Target, the UPF0248 protein DRZ77_00245 from a Candidatus Woesearchaeota archaeon: MRLVDLLNKIRWDEHENEEDYEVWIYDRIAKKEKKIAFKMIANIGKSFIELIDSTEIPLHRIRKIVKRGEVVWEKRR

Starting design, a 90-residue minibinder: MSRDEEVKAVLEEIVRTIEEALALLARLRPSPEARRLRALASQVIYAKGHYSGHLARRDYASVLLKKLYAALEYARNKKRKVEAALRRQQ

Computed backbone of the complex, before any changes:
Amino acid sequence: MRLVDLLNKIRWDEHENEEDYEVWIYDRIAKKEKKIAFKMIANIGKSFIELIDSTEIPLHRIRKIVKRGEVVWEKRR
Amino acid sequence: MSRDEEVKAVLEEIVRTIEEALALLARLRPSPEARRLRALASQVIYAKGHYSGHLARRDYASVLLKKLYAALEYARNKKRKVEAALRRQQ
Repeated sequence: MRLVDLLNKIRWDEHENEEDYEVWIYDRIAKKEKKIAFKMIANIGKSFIELIDSTEIPLHRIRKIVKRGEVVWEKRR
Repeated sequence: MSRDEEVKAVLEEIVRTIEEALALLARLRPSPEARRLRALASQVIYAKGHYSGHLARRDYASVLLKKLYAALEYARNKKRKVEAALRRQQ
């Protein structure tokens, strides 16, 4: 499943609960992965996500999606 | 109103709201804002296909009303964002 399709499924699918999900991004400054709760995502674009504080994060910076502590999607190297 | 009638009505309103938002988006002049809004509006296009599928199959039993009202409010917020952008073009 493509990342953008998974993000939209989490947002819109009636059988998904957004509170189960975390999005992990690479923070270039800290040189480590940073966790963002899915509920902090205001908008899902074709090439980026927009957070509730208007921060834009390119989709290619997302490293993995975690559901209830389990990795359900992971970026290929 | 029965639960199924309420689910159907909310599904229809979600789809109608998305269609209205897309029509408004088409009226934006080319600009960085218009391109960004079109890119972000793709998420509501996903919702249109998803909820239109429920209407076409008459699949009302598997749908949680609370999630539908949340989806409707999300769709309305996106429509309002496009409306605001159109007003800024004047």

The site spans a helical stretch of the target around W12, the loop holding D13 and E14, and a strand-and-loop region from A42 to E56. The binder meets it with helices 2 and 3. All structures and binding effects described here are computed, and none has been measured.

The first variant is A39D, in binder helix 2, where the alanine only grazes target I44, G45, K46 and F48. Predicted affinity rises sharply, and D39 is carried forward. The aspartate rests against G45, while binder R57 and Y60 pick up contacts with target E14. A short, polar side chain may suit the exposed backbone of this loop, though the contacts explain little of so large a gain.

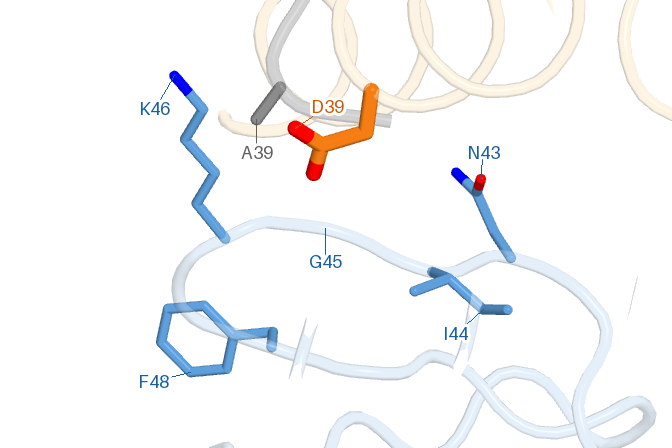
A39D beside target I44, G45, K46 and F48, with the old side chain gray, the new one orange and target residues blue. In every panel, a dashed line is a polar contact in that particular model; the text counts only contacts that most of the models share.

Q43E changes a helix 2 glutamine that packs on target W12 and I44 and hydrogen bonds to N43 and the I44 backbone. The variant ranks far lower, and Q43 stays. No reliable pose emerges. Glutamate cannot donate hydrogen bonds as the amide does, and its charge may be poorly accommodated in this design.

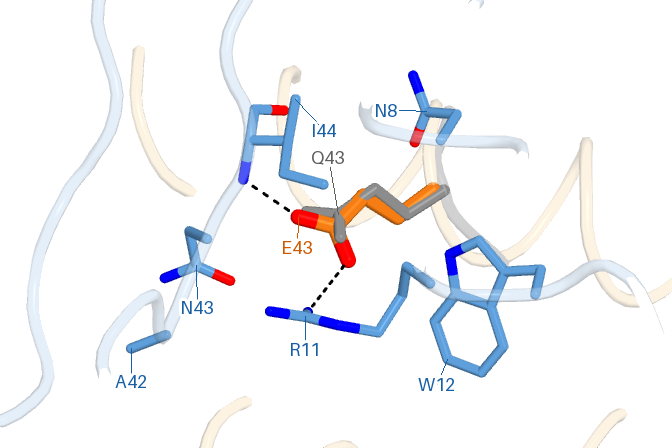
Q43E with target R11, W12, N43 and I44.

In helix 3, K67Y replaces a lysine that lies against target R11 and W12, bonds to the R11 backbone and forms a salt bridge with E18. Predicted affinity falls steeply, so the lysine is kept. The complex cannot be modelled with confidence, plausibly because a rigid, neutral ring cannot stand in for a flexible, charged donor.

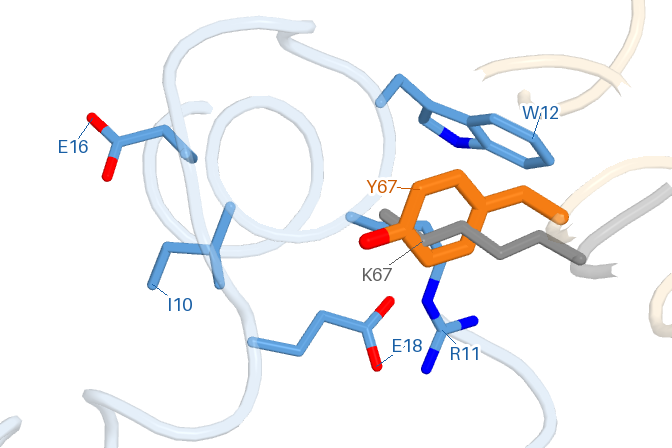
K67Y with target R11, W12 and E18.

Y60R alters a binder loop tyrosine that rests on target E14. It ranks well below the best design so far and is dropped. The arginine hydrogen bonds to the backbone of E14 and E16, but these exposed bonds may not repay the lost ring packing.

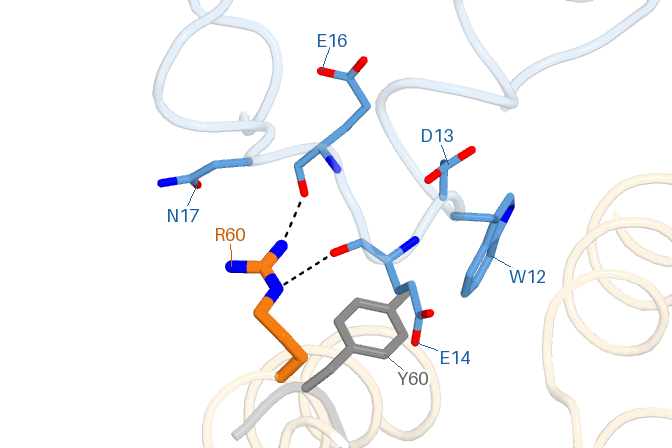
Y60R near target E14 and E16.

R57, in binder helix 2, hydrogen bonds to the target E14 backbone. With R57Y, predicted affinity drops a long way, and the arginine remains. Tyrosine merely leans on E14, and binder Q43 loses its bond to the I44 backbone. Removing a positive charge beside an acidic loop probably contributes.

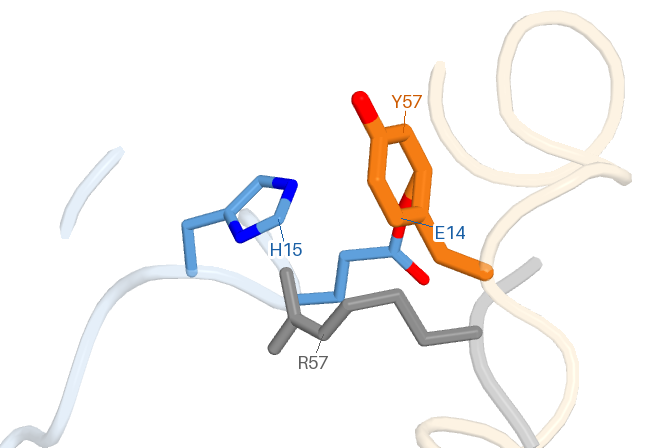
R57Y near target E14 and H15, with the old binder superimposed on the new pose.

L40F enlarges a helix 2 leucine that makes only glancing contact with target N43. This variant ranks much lower and is set aside. The phenylalanine does pack on N43, but a polar amide may offer a large hydrophobic ring little reward.

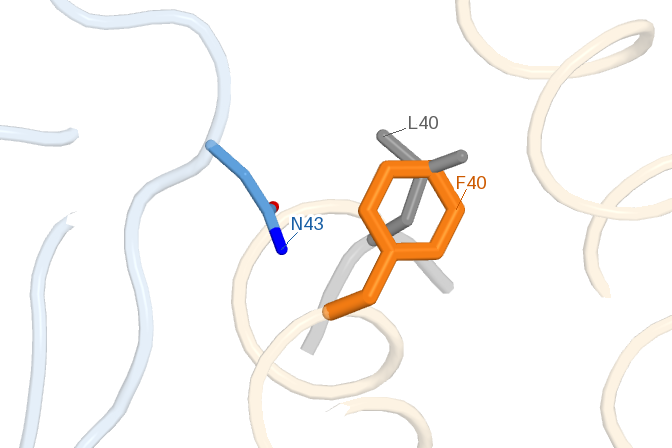
L40F beside target N43.

A47W substitutes a helix 2 alanine that sits against target W12. The result is a large fall in predicted affinity, and the substitution is discarded. No dependable pose is found, which suggests there is too little room for a second indole.

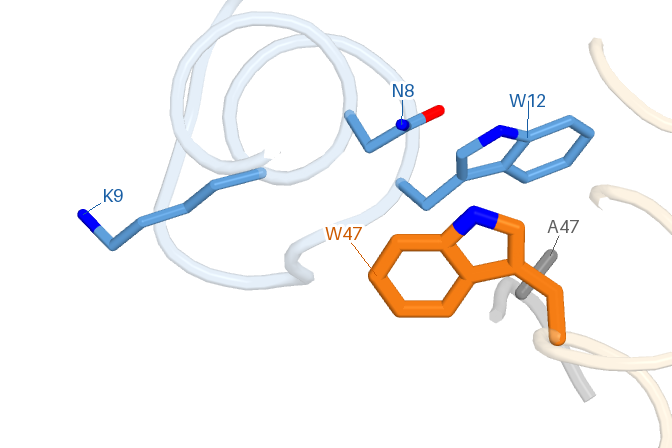
A47W with target N8, K9 and W12.

D39E lengthens the binder aspartate resting on target G45 by one methylene. It ranks lower, so D39 stays. The glutamate packs along G45, K46 and S47 and hydrogen bonds to the K46 backbone and to S47. These added contacts do not explain the loss, though ordering a more flexible side chain may carry a cost.

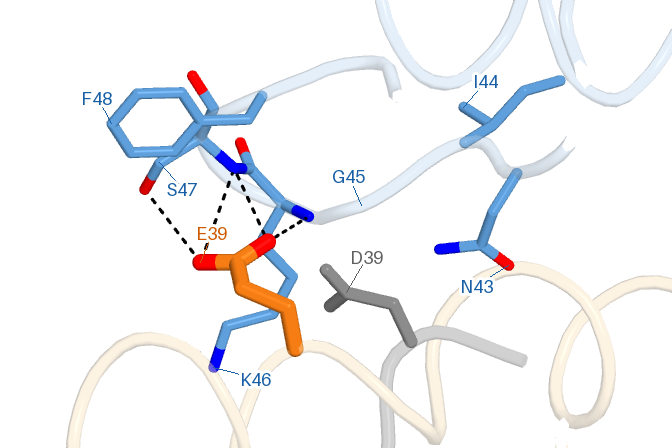
D39E along target G45, K46, S47 and F48.

A47I places a branched side chain where the binder alanine meets target W12. Predicted affinity rises greatly, making A39D/A47I the best design so far. Isoleucine also packs on W12 and probably fills the space more snugly. The interface adjusts around it: binder D39 gains hydrogen bonds with K46 and S47 and L40 meets F48, while R57 and Y60 release E14.

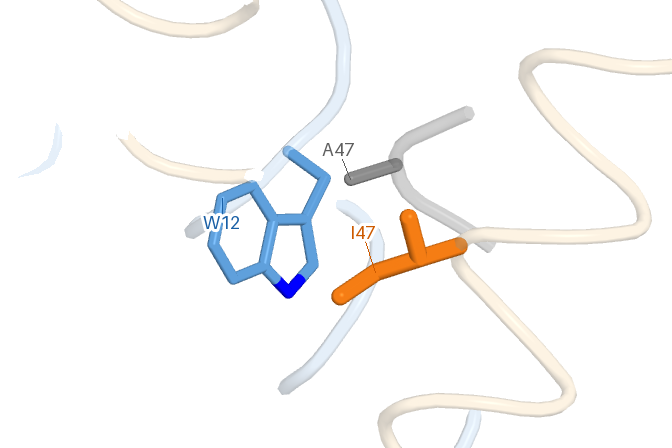
A47I against target W12.

Binder K67 now packs on target R11 and W12 and bonds to the backbone of I10, R11, D13 and E16. K67M ranks far lower and is not kept. It yields no trustworthy pose. Methionine is similarly long and flexible, so this result and K67Y together point to the charged amino group as what matters.

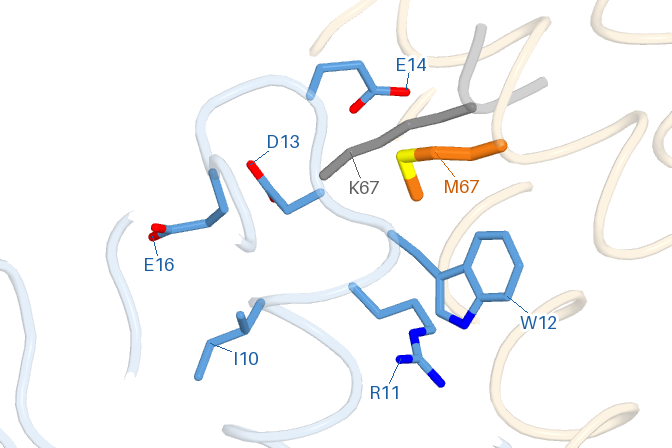
K67M with target I10, R11, W12, D13 and E16, with the variant superimposed on the earlier design's pose.

I47L exchanges the binder isoleucine on target W12 for its isomer. Predicted affinity falls heavily, and I47 is retained. Leucine still touches W12, but binder D39 loses its main-chain bond with K46, L40 leaves F48 and Q43 no longer packs on I44. Branching next to the backbone, more than size alone, appears to seat the helix.

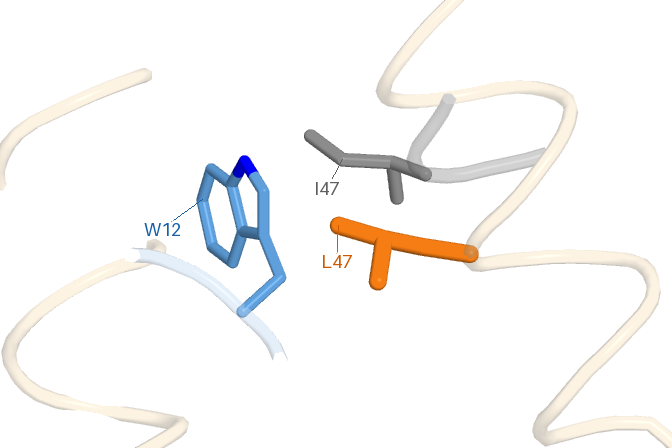
I47L against target W12.

In helix 2, S42P replaces a serine that touches target K46 and hydrogen bonds to the backbone of I44 and K46. The variant ranks much lower, leaving S42 in place. Proline keeps the packing on K46 but neither bond, and the salt bridge from binder R36 to target E50 disappears. The missing hydroxyl and strain on the helix are both likely causes.

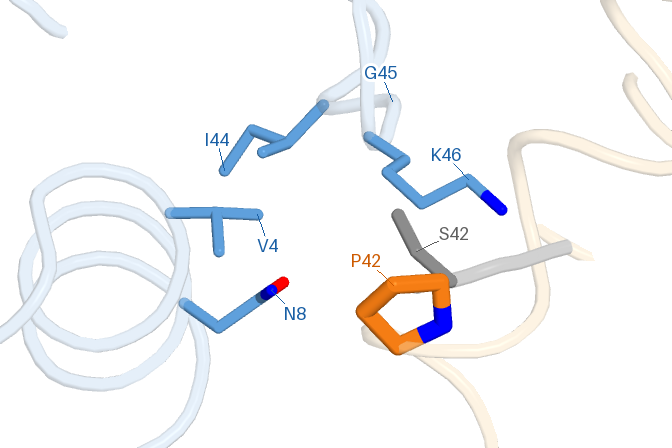
S42P beside target I44, G45 and K46.

Y46W swaps the helix 2 ring that covers target N8, K9 and W12. Predicted affinity is essentially unchanged, and the design keeps Y46. Tryptophan covers the same residues, so this surface seems to accept either aromatic.

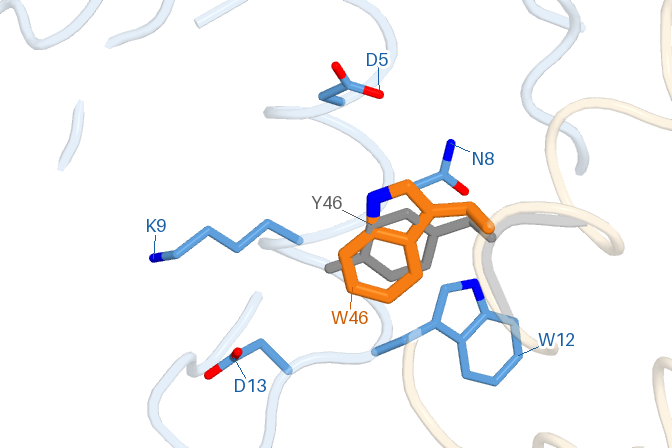
Y46W over target N8, K9 and W12.

Q43E is now made in the A39D/A47I background, where the glutamine packs on target W12 and I44 and bonds to the I44 backbone. It ranks higher and joins the best design so far. The glutamate forms a salt bridge with R11 and hydrogen bonds to W12 while keeping its I44 contacts. Only A47I separates this variant from the earlier Q43E, so the isoleucine probably positions the helix where the charge can find a partner.

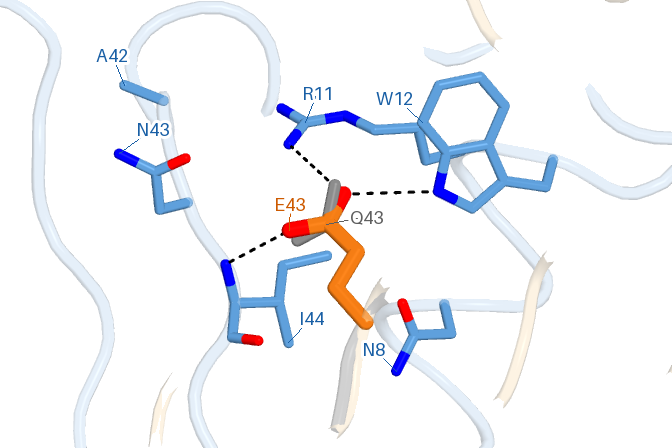
Q43E in the I47 background, with target R11, W12 and I44.

D39Y replaces a binder aspartate that now packs on target K46, S47 and F48 and hydrogen bonds with K46 and S47. A steep drop in predicted affinity follows, and D39 is kept. Tyrosine preserves the main-chain bond to K46 and the F48 contact but loses the side-chain hydrogen bonds. Alongside the alanine and glutamate results, this suggests that the loop prefers a compact acceptor.

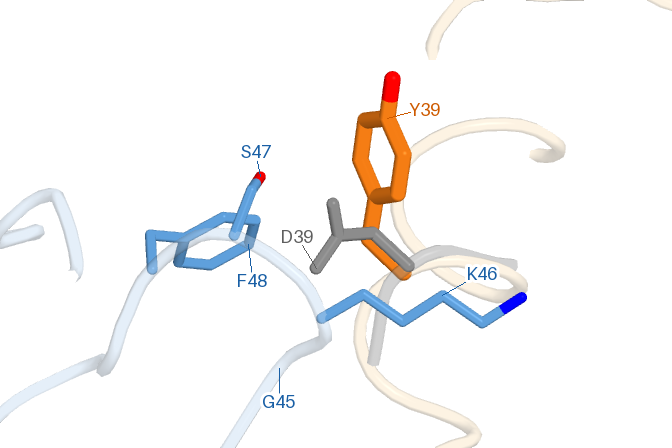
D39Y with target K46, S47 and F48.

L40H puts a polar ring in place of the binder leucine that packs on target F48. It ranks far lower, and L40 stays. The pose shifts, leaving the histidine just brushing A42 and breaking the salt bridges from binder R36 to E56 and binder E43 to R11. With phenylalanine also ranking lower, an aliphatic side chain seems the better fit.

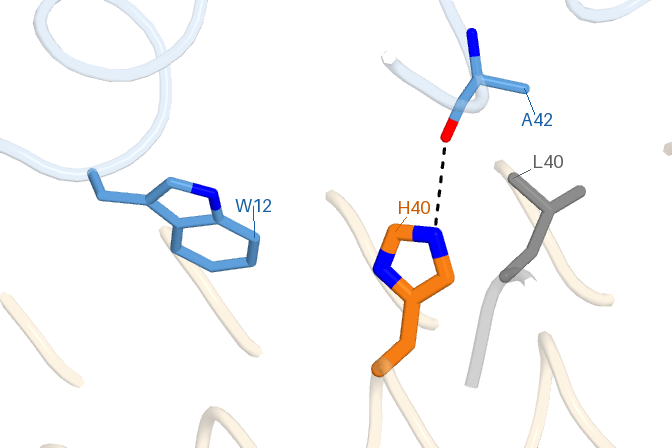
L40H near target W12 and A42, with the old binder superimposed on the new pose.

The best design overall is A39D/Q43E/A47I, which ranks far above the start and has a confidently predicted interface: MSRDEEVKAVLEEIVRTIEEALALLARLRPSPEARRLRDLASEVIYIKGHYSGHLARRDYASVLLKKLYAALEYARNKKRKVEAALRRQQ

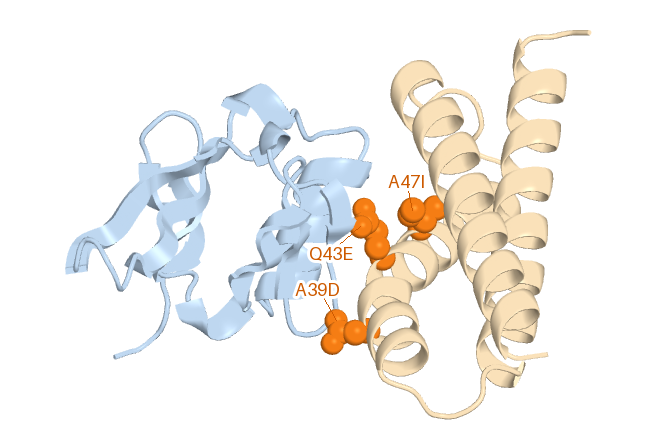
The final complex, with the target pale blue, the binder pale orange and the side chains that differ from the start as orange spheres.

The predictions favor a binder that surrounds target W12, with isoleucine at binder position 47, tyrosine or tryptophan at 46, and A71 and Y74 packing from helix 3. They favor lysine at 67 to bond to the target backbone near R11 and D13, and glutamate at 43 to pair with R11, but only with I47 present. Along target I44 to F48 they favor short hydrogen-bonding side chains, D39 and S42, beside an aliphatic L40. Binder R36 pairs with target E50 and E56, H50 and H54 with E14, and K78 with N43, though none of these positions was varied.

The same predictions argue against leucine or tryptophan at 47, longer side chains at 39, rings at 40, proline at 42 and neutral replacements at 67. R57Y and Y60R are also disfavored in the design where they were tried. Extra contacts alone do not ensure higher predicted affinity, and a substitution's effect can reverse once a neighbor changes.